# Designing a minibinder for a TetR family regulator

The target is a TetR family transcriptional regulator from Desulfatibacillum.

Target sequence: MGRISLAQTRRSQIIQAFYRCVASQGLAKTSMRAIAKEAGVQPSALHHYFKDRDEMIEEMVDFYTDRFFHSFLEEMARYNDVKERLDKAAEFLFSTSMINEEATSFFYDCCAEAKNNPRVRQSLAKLFRRFRKTILEYFSGLAIQSGLSPQETQDIATLIIAVHEGIELQWHMSPEDVSLERSLLLAKRIIKTFILGQGREGLRRAV

Starting binder sequence: NKEERLKERKEALQNVKIIALGDLAVIEYEYEEGKLGLPDGISEEEAKEKVKQTIEKAEKEKKEILEKYKDL

Predicted structure:
């Protein structure tokens, strides 16, 4: 149906204008009027395609989330050996080649927005739940086999997300002080080593 | 080598188990989401069906490995 194709094209043009506004002036300072100006449309035309600003934010979160996980799942379908799957999953999750600076900047803007916006908070929670499921799928079997409890496996998923986000945050704020590549590589190595059971006896004694 | 083939069989069987454990962990997570009313959650009946399918897949793969190494 050609009318749906035209509507999808218009929605895409508006989302791209929103993306450019956020990139230039941040999410907090991006109004529906600013988006309309960037897209070359009247503000009333914007409301024809999107109910409000929150819907546009939700769609951008979904867009970046879907792109990341579509790429991940496509790559992982190539592997059936469990150590290879762990290695490739860890490589994908901690690779600098998977970092999208615009998506990262948008994510931080959404975090600030989420403090007082439950719709945005729910979108971010959905993103984190999807991330956690992925970690459970590819890491938990080896972790359990190597002696970790189901609860420890859940806690490692939290740790993996926290380490990745913390490294990116520091790099984003202080790129001169933090090597993203070296930090992610070390994080990947530590987590894989821990999951495979190597050296954990020393860590347990230190607790 | 018979020793090499015994090692290969052991690793292949472990691989099936580890993948199944990962799939079961995801099913449990999705079931807990369902109990909390979250959008991606699954019902008890959906969880039971997914567990059944996971076990059947693992058993089928196990049988294929045992047949491949039948001469051991």
């Amino acid at each position: 149906m050609g009318r749906i194709s035209l509507a999808q094209t218009r929605r895409s043009q508006i989302i791209q204008a929103f993306y450019r506004c956020v990139a230039s002036q941040g999410l907090a300072k991006t109004s529906m009027r600013a988006i309309a100006k960037e897209a070359g449309v009247q503000p009333s035309a914007l409301h024809h395609y999107f109910k409000d600003r929150d819907e546009m934010i939700e769609e951008m979160v979904d867009f970046y989330t879907d792109r990341f996980f579509h790429s991940f799942l496509e790559e992982m379908a190539r592997y059936n050996d469990v150590k290879e799957r762990l290695d490739k999953a860890a490589e994908f999750l901690f690779s600098t080649s998977m970092i999208n600076e615009e998506a990262t900047s948008f994510f931080y803007d959404c975090c600030a927005e989420a403090k007082n916006n439950p719709r945005v908070r729910q979108s971010l929670a959905k993103l984190f739940r999807r991330f956690r499921k992925t970690i459970l799928e590819y890491f938990s079997g080896l972790a359990i086999q190597s002696g970790l409890s189901p609860q420890e496996t859940q806690d490692i998923a939290t740790l993996i997300i926290a380490v990745h986000e913390g490294i990116e945050l520091q790099w984003h704020m202080s790129p001169e002080d933090v090597s993203l590549e070296r930090s992610l590589l070390l994080a990947k190595r530590i987590i894989k080593t821990f999951i495979l059971g190597q050296g954990r006896e020393g860590l347990r004694r230190a607790v | 080598n018979k020793e090499e083939r015994l090692k290969e069989r052991k690793e292949a069987l472990q691989n099936v188990k580890i993948i199944a454990l990962g799939d079961l962990a995801v099913i449990e997570y999705e079931y807990e989401e369902g109990k909390l009313g979250l959008p991606d959650g699954i019902s008890e009946e959906e969880a039971k069906e997914k567990v059944k399918q996971t076990i059947e897949k693992a058993e089928k793969e196990k049988k294929e490995i045992l047949e491949k190494y039948k001469d051991l």

Every structure here is computed, and each verdict on binding comes from those models rather than from measurement.

## Step 1: Positions 15, 18, 26 and 30

The binder's first helix takes glutamate in place of Asn15, lysine in place of Ile18, isoleucine in place of Val26 and methionine in place of Glu30. Asn15 and Ile18 rest against target Val82, with Ile18 also reaching Gly141, Leu142 and Gln145. Val26 meets target Lys133, Leu136 and Glu137, and Glu30 forms a salt bridge with Lys133. Should this variant bind worse than the starting design?

Yes, it is predicted to bind far worse, and it cannot be placed reliably on the target. Two new charges beside nonpolar Val82 may be costly, though no single swap can be blamed. The starting design remains the current lead.

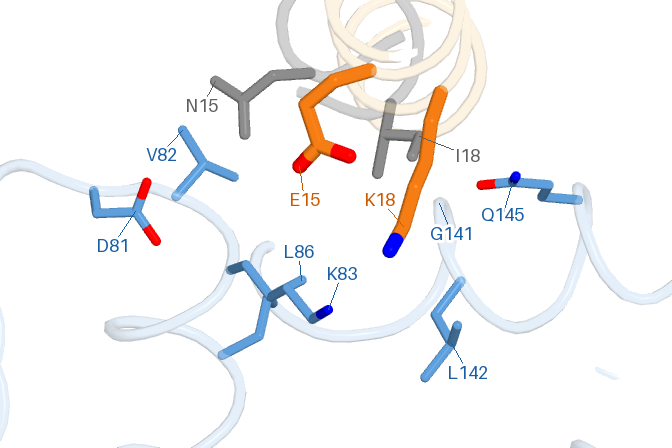
Lysine in place of Ile18 and glutamate in place of Asn15 near target Val82, Gly141, Leu142 and Gln145, with old side chains gray, new ones orange and target residues blue. Only one of the repeated predictions is pictured each time, with dashes for its possible hydrogen bonds; the discussion ignores those that don't recur across predictions.

## Step 2: Positions 30, 33, 38 and 39

The binder takes histidine in place of Glu30, glutamine in place of Glu33, phenylalanine in place of Leu38 and leucine in place of Pro39. Both glutamates pair with target Lys133, and Glu33 also pairs with Arg129. In the binder's loop, Leu38 leans on Arg129 and Pro39 grazes it. Could these swaps give a tighter hold?

No, the predicted hold is much looser, with no dependable binding position. Removing two acids from a positively charged patch is a plausible cause, but the loop changes too. None of the swaps is kept.

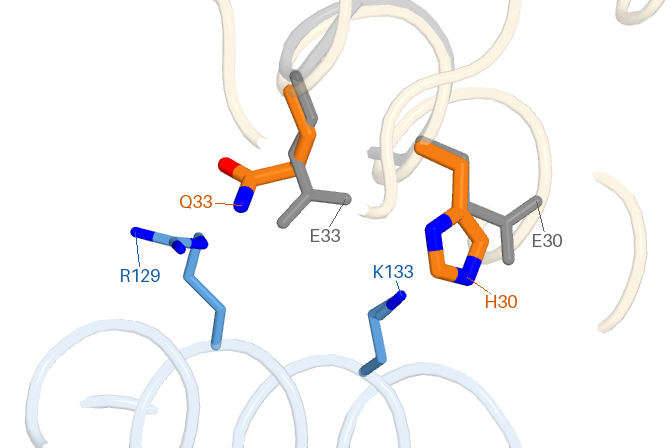
Glutamine in place of Glu33 and histidine in place of Glu30, overlaid on the earlier design's pose beside target Arg129 and Lys133.

## Step 3: Positions 14, 28, 36 and 40

The binder takes aspartate in place of Gln14, glutamine in place of Glu28, arginine in place of Leu36 and glutamate in place of Asp40. Gln14 brushes target Gln145, and loop residue Asp40 brushes Lys126 and Lys133. The other two have no lasting target contact. Is binding weaker or stronger?

It is predicted to be stronger, and this variant becomes the current lead. Glu40 forms a salt bridge with target Arg129, perhaps because glutamate reaches farther than aspartate. Asp14 still only brushes Gln145, and Gln28 finds no steady partner. Arg36 brings a like charge near Arg129, and binder Glu33 loses its bridge to Lys133, so the gain belongs to the set as a whole.

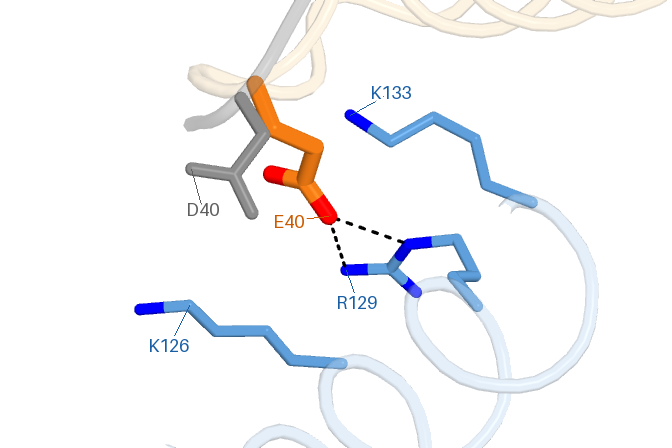
Glutamate in place of Asp40, with target Lys126, Arg129 and Lys133.

## Step 4: Position 38

The binder's loop takes glutamate in place of Leu38, which lies against target Arg129. Does this weaken or strengthen the association?

It does neither in the prediction, so Leu38 stays. Glu38 keeps the contact and adds a salt bridge to Arg129, while binder Glu33 regains its bridge to Lys133. However, binder Glu30 loses its own bridge to Lys133, and binder Leu21 leaves target Ile144. The gains and losses may cancel.

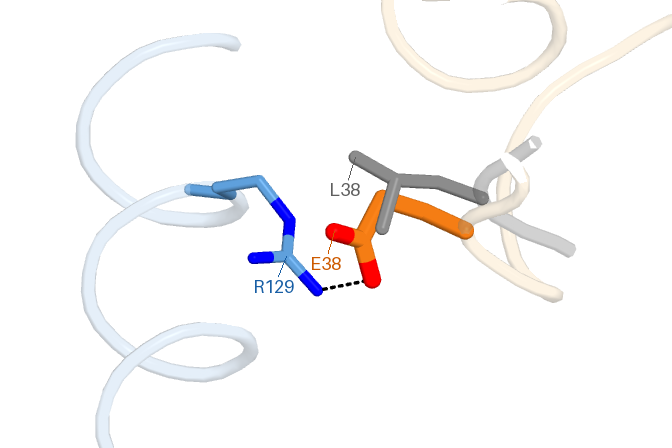
Glutamate in place of Leu38, beside target Arg129.

## Step 5: Positions 15, 29, 33 and 57

The binder takes glutamate in place of Asn15, lysine in place of Tyr29, aspartate in place of Glu33 and glutamine in place of Lys57. Asn15 now hydrogen-bonds to the backbone of target Asn80 and Val82. Tyr29 spans target Arg129, Arg132, Lys133 and Leu136, Glu33 pairs with Arg129, and Lys57, in the second helix, has no regular contact. Should this bind worse than the current lead?

Yes, far worse by prediction, with no trustworthy complex, so the swaps are dropped. Lysine trades a broad ring for a positive charge among positive neighbors, and glutamate lacks asparagine's side-chain hydrogen-bond donor. Either could contribute.

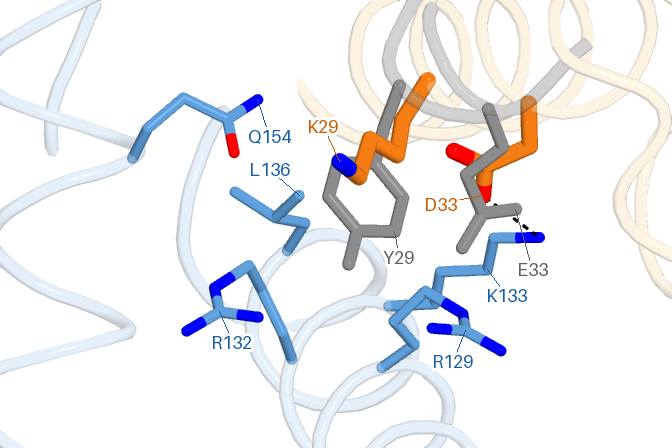
Lysine in place of Tyr29 and aspartate in place of Glu33, near target Arg129, Arg132, Lys133 and Leu136.

## Step 6: Position 25

The binder's first helix takes serine in place of Ala25, which only skims target Ser140. Could this tighten the hold?

No, the modelled hold stays similar, and Ala25 is retained. Ser25 hydrogen-bonds to Ser140, but that bond may be worth little more than the bonds to water it replaces.

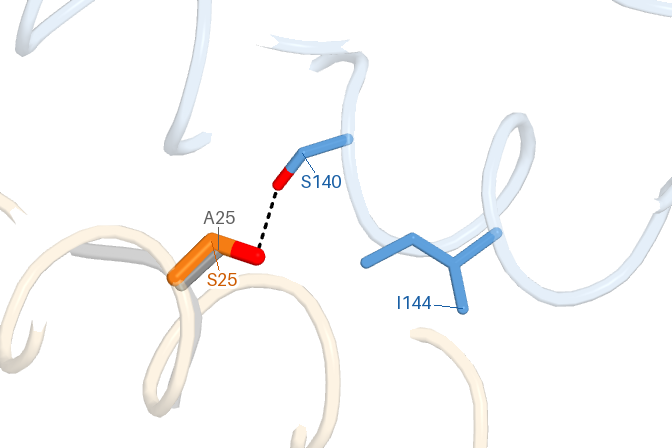
Serine in place of Ala25, with target Ser140 and Ile144.

## Step 7: Positions 17, 18, 26 and 29

The binder takes serine in place of Lys17, threonine in place of Ile18, arginine in place of Val26 and asparagine in place of Tyr29. Lys17 just reaches target Gln145. Ile18 covers target Val82 and Leu142, while Val26 and Tyr29 share Lys133 and Leu136. Weaker or stronger?

Predicted binding is much weaker, and where the binder sits becomes uncertain. Three residues that supply nonpolar surface turn polar or charged together, probably leaving the target's hydrophobic side chains poorly covered. The current lead stands.

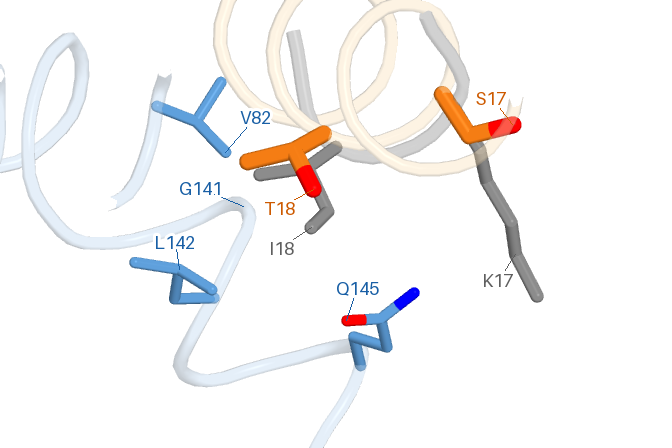
Threonine in place of Ile18 and serine in place of Lys17, overlaid on the earlier pose near target Val82, Gly141, Leu142 and Gln145.

## Step 8: Positions 22, 25, 26 and 38

The binder takes alanine in place of Gly22, proline in place of Ala25, isoleucine in place of Val26 and lysine in place of Leu38. Gly22 lightly contacts target Leu136, Glu137, Ser140 and Gly141, and Ala25 skims Ser140. Val26 sits against Lys133, Leu136 and Glu137, and Leu38 against Arg129. Do these swaps weaken or strengthen the association?

They greatly weaken the computed association, leaving no convincing placement, and are discarded. Proline may distort the helix, added bulk at positions 22 and 26 may crowd the target, and Lys38 may repel Arg129. This step cannot separate those effects.

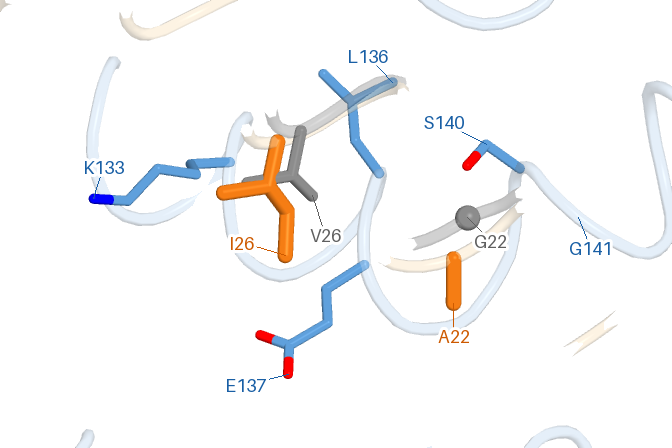
Isoleucine in place of Val26 and alanine in place of Gly22, overlaid on the earlier pose with target Lys133, Leu136, Glu137, Ser140 and Gly141.

## Step 9: Positions 18, 33, 38 and 40

The binder takes leucine in place of Ile18, aspartate in place of Glu33, phenylalanine in place of Leu38 and methionine in place of Glu40. Ile18 fits against target Val82, Gly141, Leu142 and Gln145. The other three surround target Arg129, both glutamates through salt bridges. Should we expect worse binding?

Yes, predicted binding is far worse, with no reliable docked arrangement, so nothing carries forward. Around Arg129, one acid is shortened, another removed and a bulky ring added, which may undo that site. Leucine's different branching could also matter at position 18.

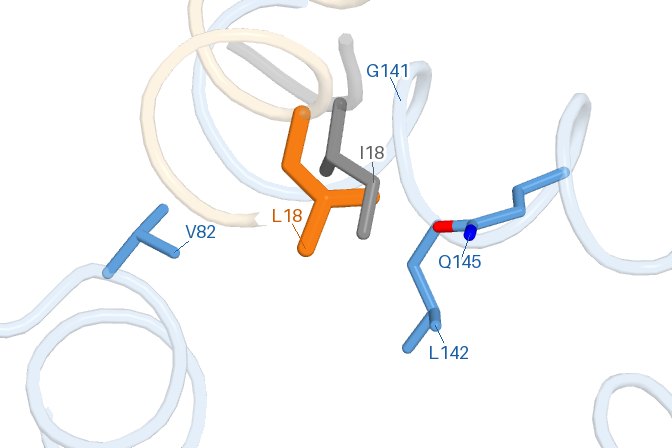
Leucine in place of Ile18, with target Val82, Gly141, Leu142 and Gln145.

## Step 10: Position 33

The binder's first helix takes leucine in place of Glu33, the salt-bridge partner of target Arg129. Could this give a tighter hold?

Yes, the predicted hold is tighter, and this variant becomes the current lead. Leu33 nestles against Arg129. Arginine has a hydrocarbon stem as well as a charged tip, and with binder Glu40 already pairing with the charge, nonpolar contact may be more useful than a second acid.

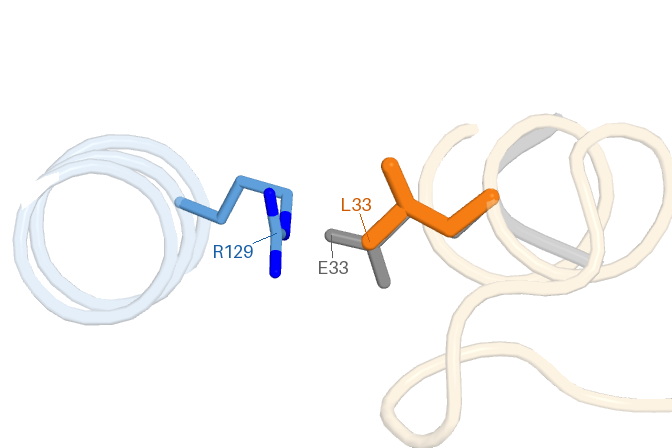
Leucine in place of Glu33, beside target Arg129.

## Step 11: Positions 9, 14, 17 and 33

The binder takes methionine in place of Arg9, methionine in place of Asp14, isoleucine in place of Lys17 and glutamate in place of Leu33. Arg9 has no consistent target contact, Asp14 and Lys17 graze target Gln145, and Leu33 rests on Arg129. Is the result weaker or stronger?

It is weaker in the prediction and is set aside. Glu33 restores the salt bridge to Arg129, Met14 still grazes Gln145, and Met9 and Ile17 make no steady contact. Reversing step 10 likely explains some of the decline, though the other swaps may contribute.

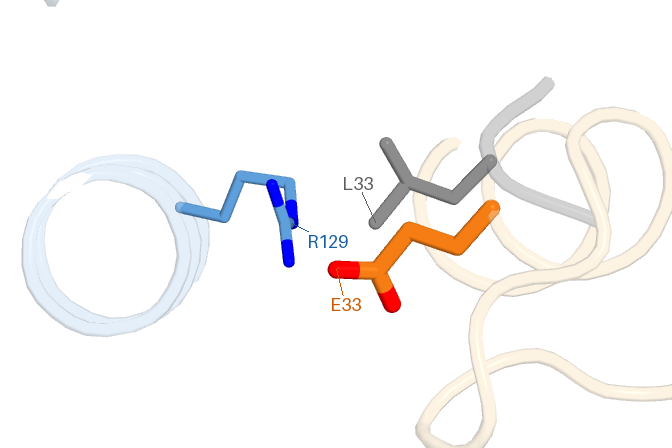
Glutamate in place of Leu33, beside target Arg129.

## Step 12: Positions 15, 18, 21 and 26

The binder takes tryptophan in place of Asn15, valine in place of Ile18, serine in place of Leu21 and asparagine in place of Val26. Asn15 bonds to the target backbone at Asn80 and Val82 and touches Asp81. The other three cover nonpolar target residues: Ile18 meets Val82 and Leu142, Leu21 meets Ile144, and Val26 meets Leu136. Does the association weaken or strengthen?

It is predicted to weaken sharply, and the model settles on no credible complex. Tryptophan may be too large for the site of Asn15, while the other swaps all reduce nonpolar surface. The current lead is unchanged.

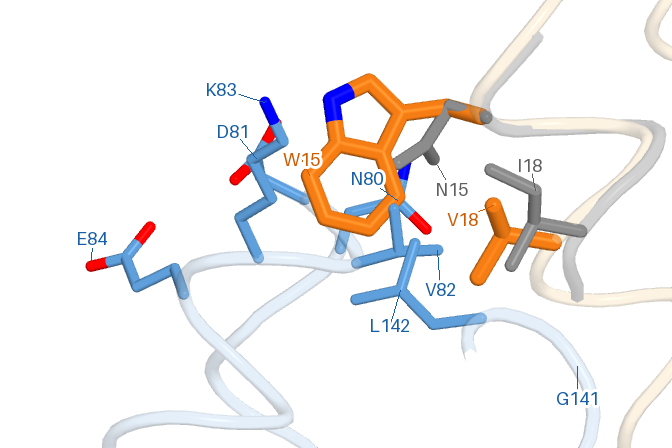
Tryptophan in place of Asn15 and valine in place of Ile18, overlaid on the earlier pose near target Asn80, Asp81, Val82, Gly141 and Leu142.

## Step 13: Position 26

The only swap is isoleucine in place of Val26, the binder residue set against target Lys133, Leu136 and Glu137. Should this bind worse than the current lead?

Yes, it is predicted to bind worse, so valine stays. Ile26 touches the same three residues, and binder Leu21 gains contact with target Gln145. These contacts do not explain the loss, though the extra carbon may strain a snug fit.

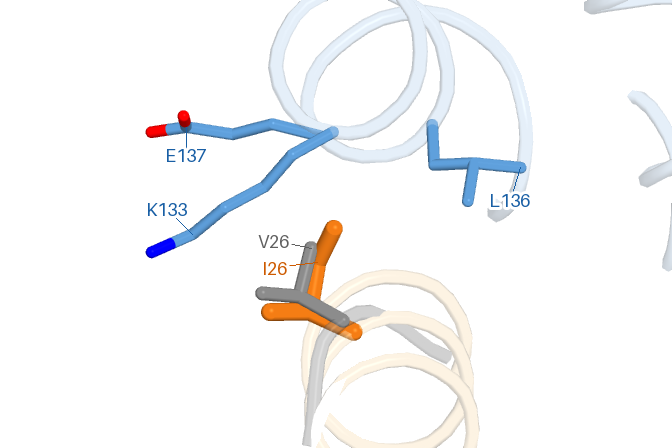
Isoleucine in place of Val26, with target Lys133, Leu136 and Glu137.

## Step 14: Position 55

The binder's second helix takes phenylalanine in place of Ile55, which has no sustained contact with the target. Could the hold tighten?

No, the expected hold is about the same, and the swap is not kept. Phe55 also stays clear of the target, which probably explains the lack of effect.

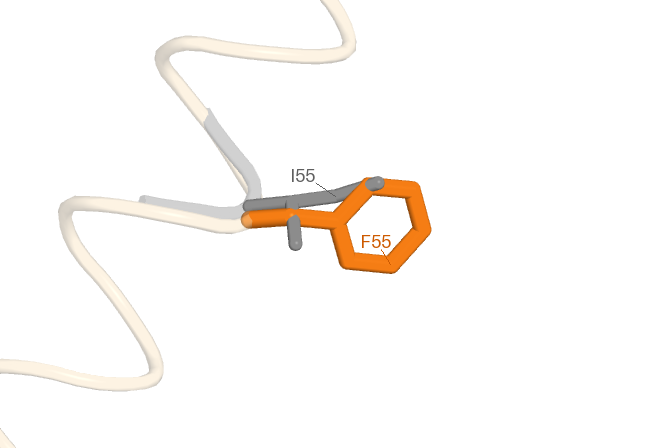
Phenylalanine in place of Ile55, with no target residue near enough to draw.

## Step 15: Position 26

The binder takes glutamine in place of Val26, whose target neighbors are Lys133, Leu136 and Glu137. Weaker or stronger?

Modelled binding is far weaker, and Val26 remains. Gln26 still touches Lys133 and Glu137 but loses Leu136, while binder Tyr29 picks up Arg129. Together with step 13, this suggests that the site suits a side chain that is both small and nonpolar.

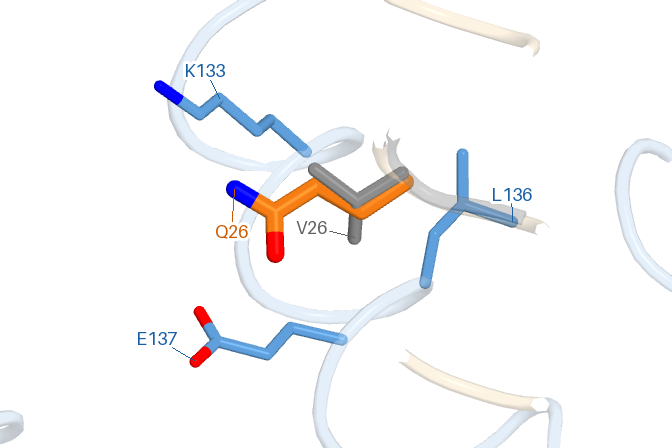
Glutamine in place of Val26, with target Lys133, Leu136 and Glu137.

## Step 16: Position 39

The binder's loop takes glutamine in place of Pro39, which has no persistent target contact in the current lead. Does this weaken or strengthen the association?

It does neither by prediction, so Pro39 stays. Gln39 finds no steady partner either, and the loop seems to tolerate losing proline's rigidity.

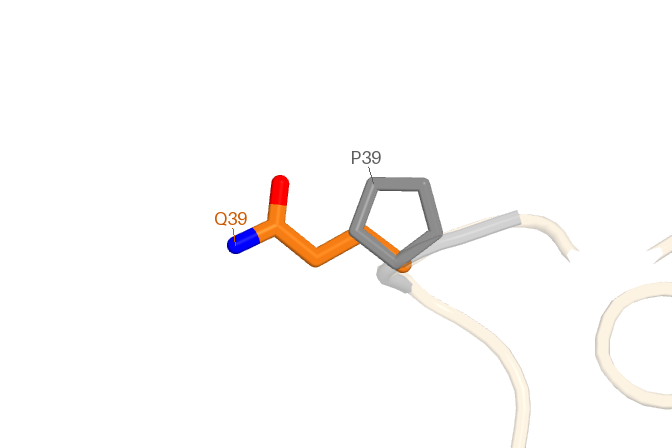
Glutamine in place of Pro39, with no target residue near enough to draw.

## What the predictions favor

The best design is the one from step 10, carrying Asp14, Gln28, Arg36 and Glu40 from step 3, plus Leu33. It is predicted to bind far better than the starting design, with a confidently modelled interface.

Final binder sequence: NKEERLKERKEALDNVKIIALGDLAVIQYEYELGKRGLPEGISEEEAKEKVKQTIEKAEKEKKEILEKYKDL

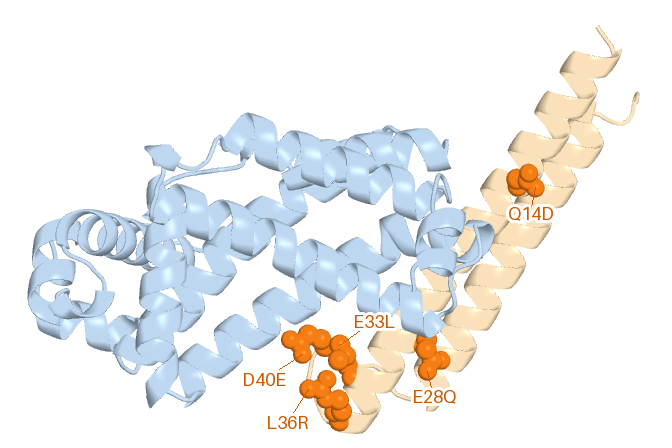
The final complex, with the target pale blue, the binder pale orange and side chains that differ from the start as orange spheres.

The binder's first helix and the following loop carry the interface. At one end, the predictions favor keeping binder Asn15 for hydrogen bonds to the target backbone, and nonpolar Ile18, Ile19 and Leu21 against target Val82, Leu142 and Ile144. In the middle, they favor compact Val26 and aromatic Tyr29 over target Leu136, with Glu30 pairing with Lys133. Around target Arg129, they favor a mixture: binder Leu33 and Leu38 for packing and Glu40 for charge, although glutamate serves about equally well at position 38.

The firmest evidence, from single swaps, supports valine at position 26 and leucine over glutamate at 33. The case for keeping positions 15, 18, 21, 29, 30 and 40 rests on contacts and grouped swaps, and for position 19 on contacts alone. The predictions argue against larger or polar side chains at 26 and against replacing several interface residues at once. They show no benefit from the extra polar bonds tried at 25 and 38, or from the single swaps away from the target at 39 and 55.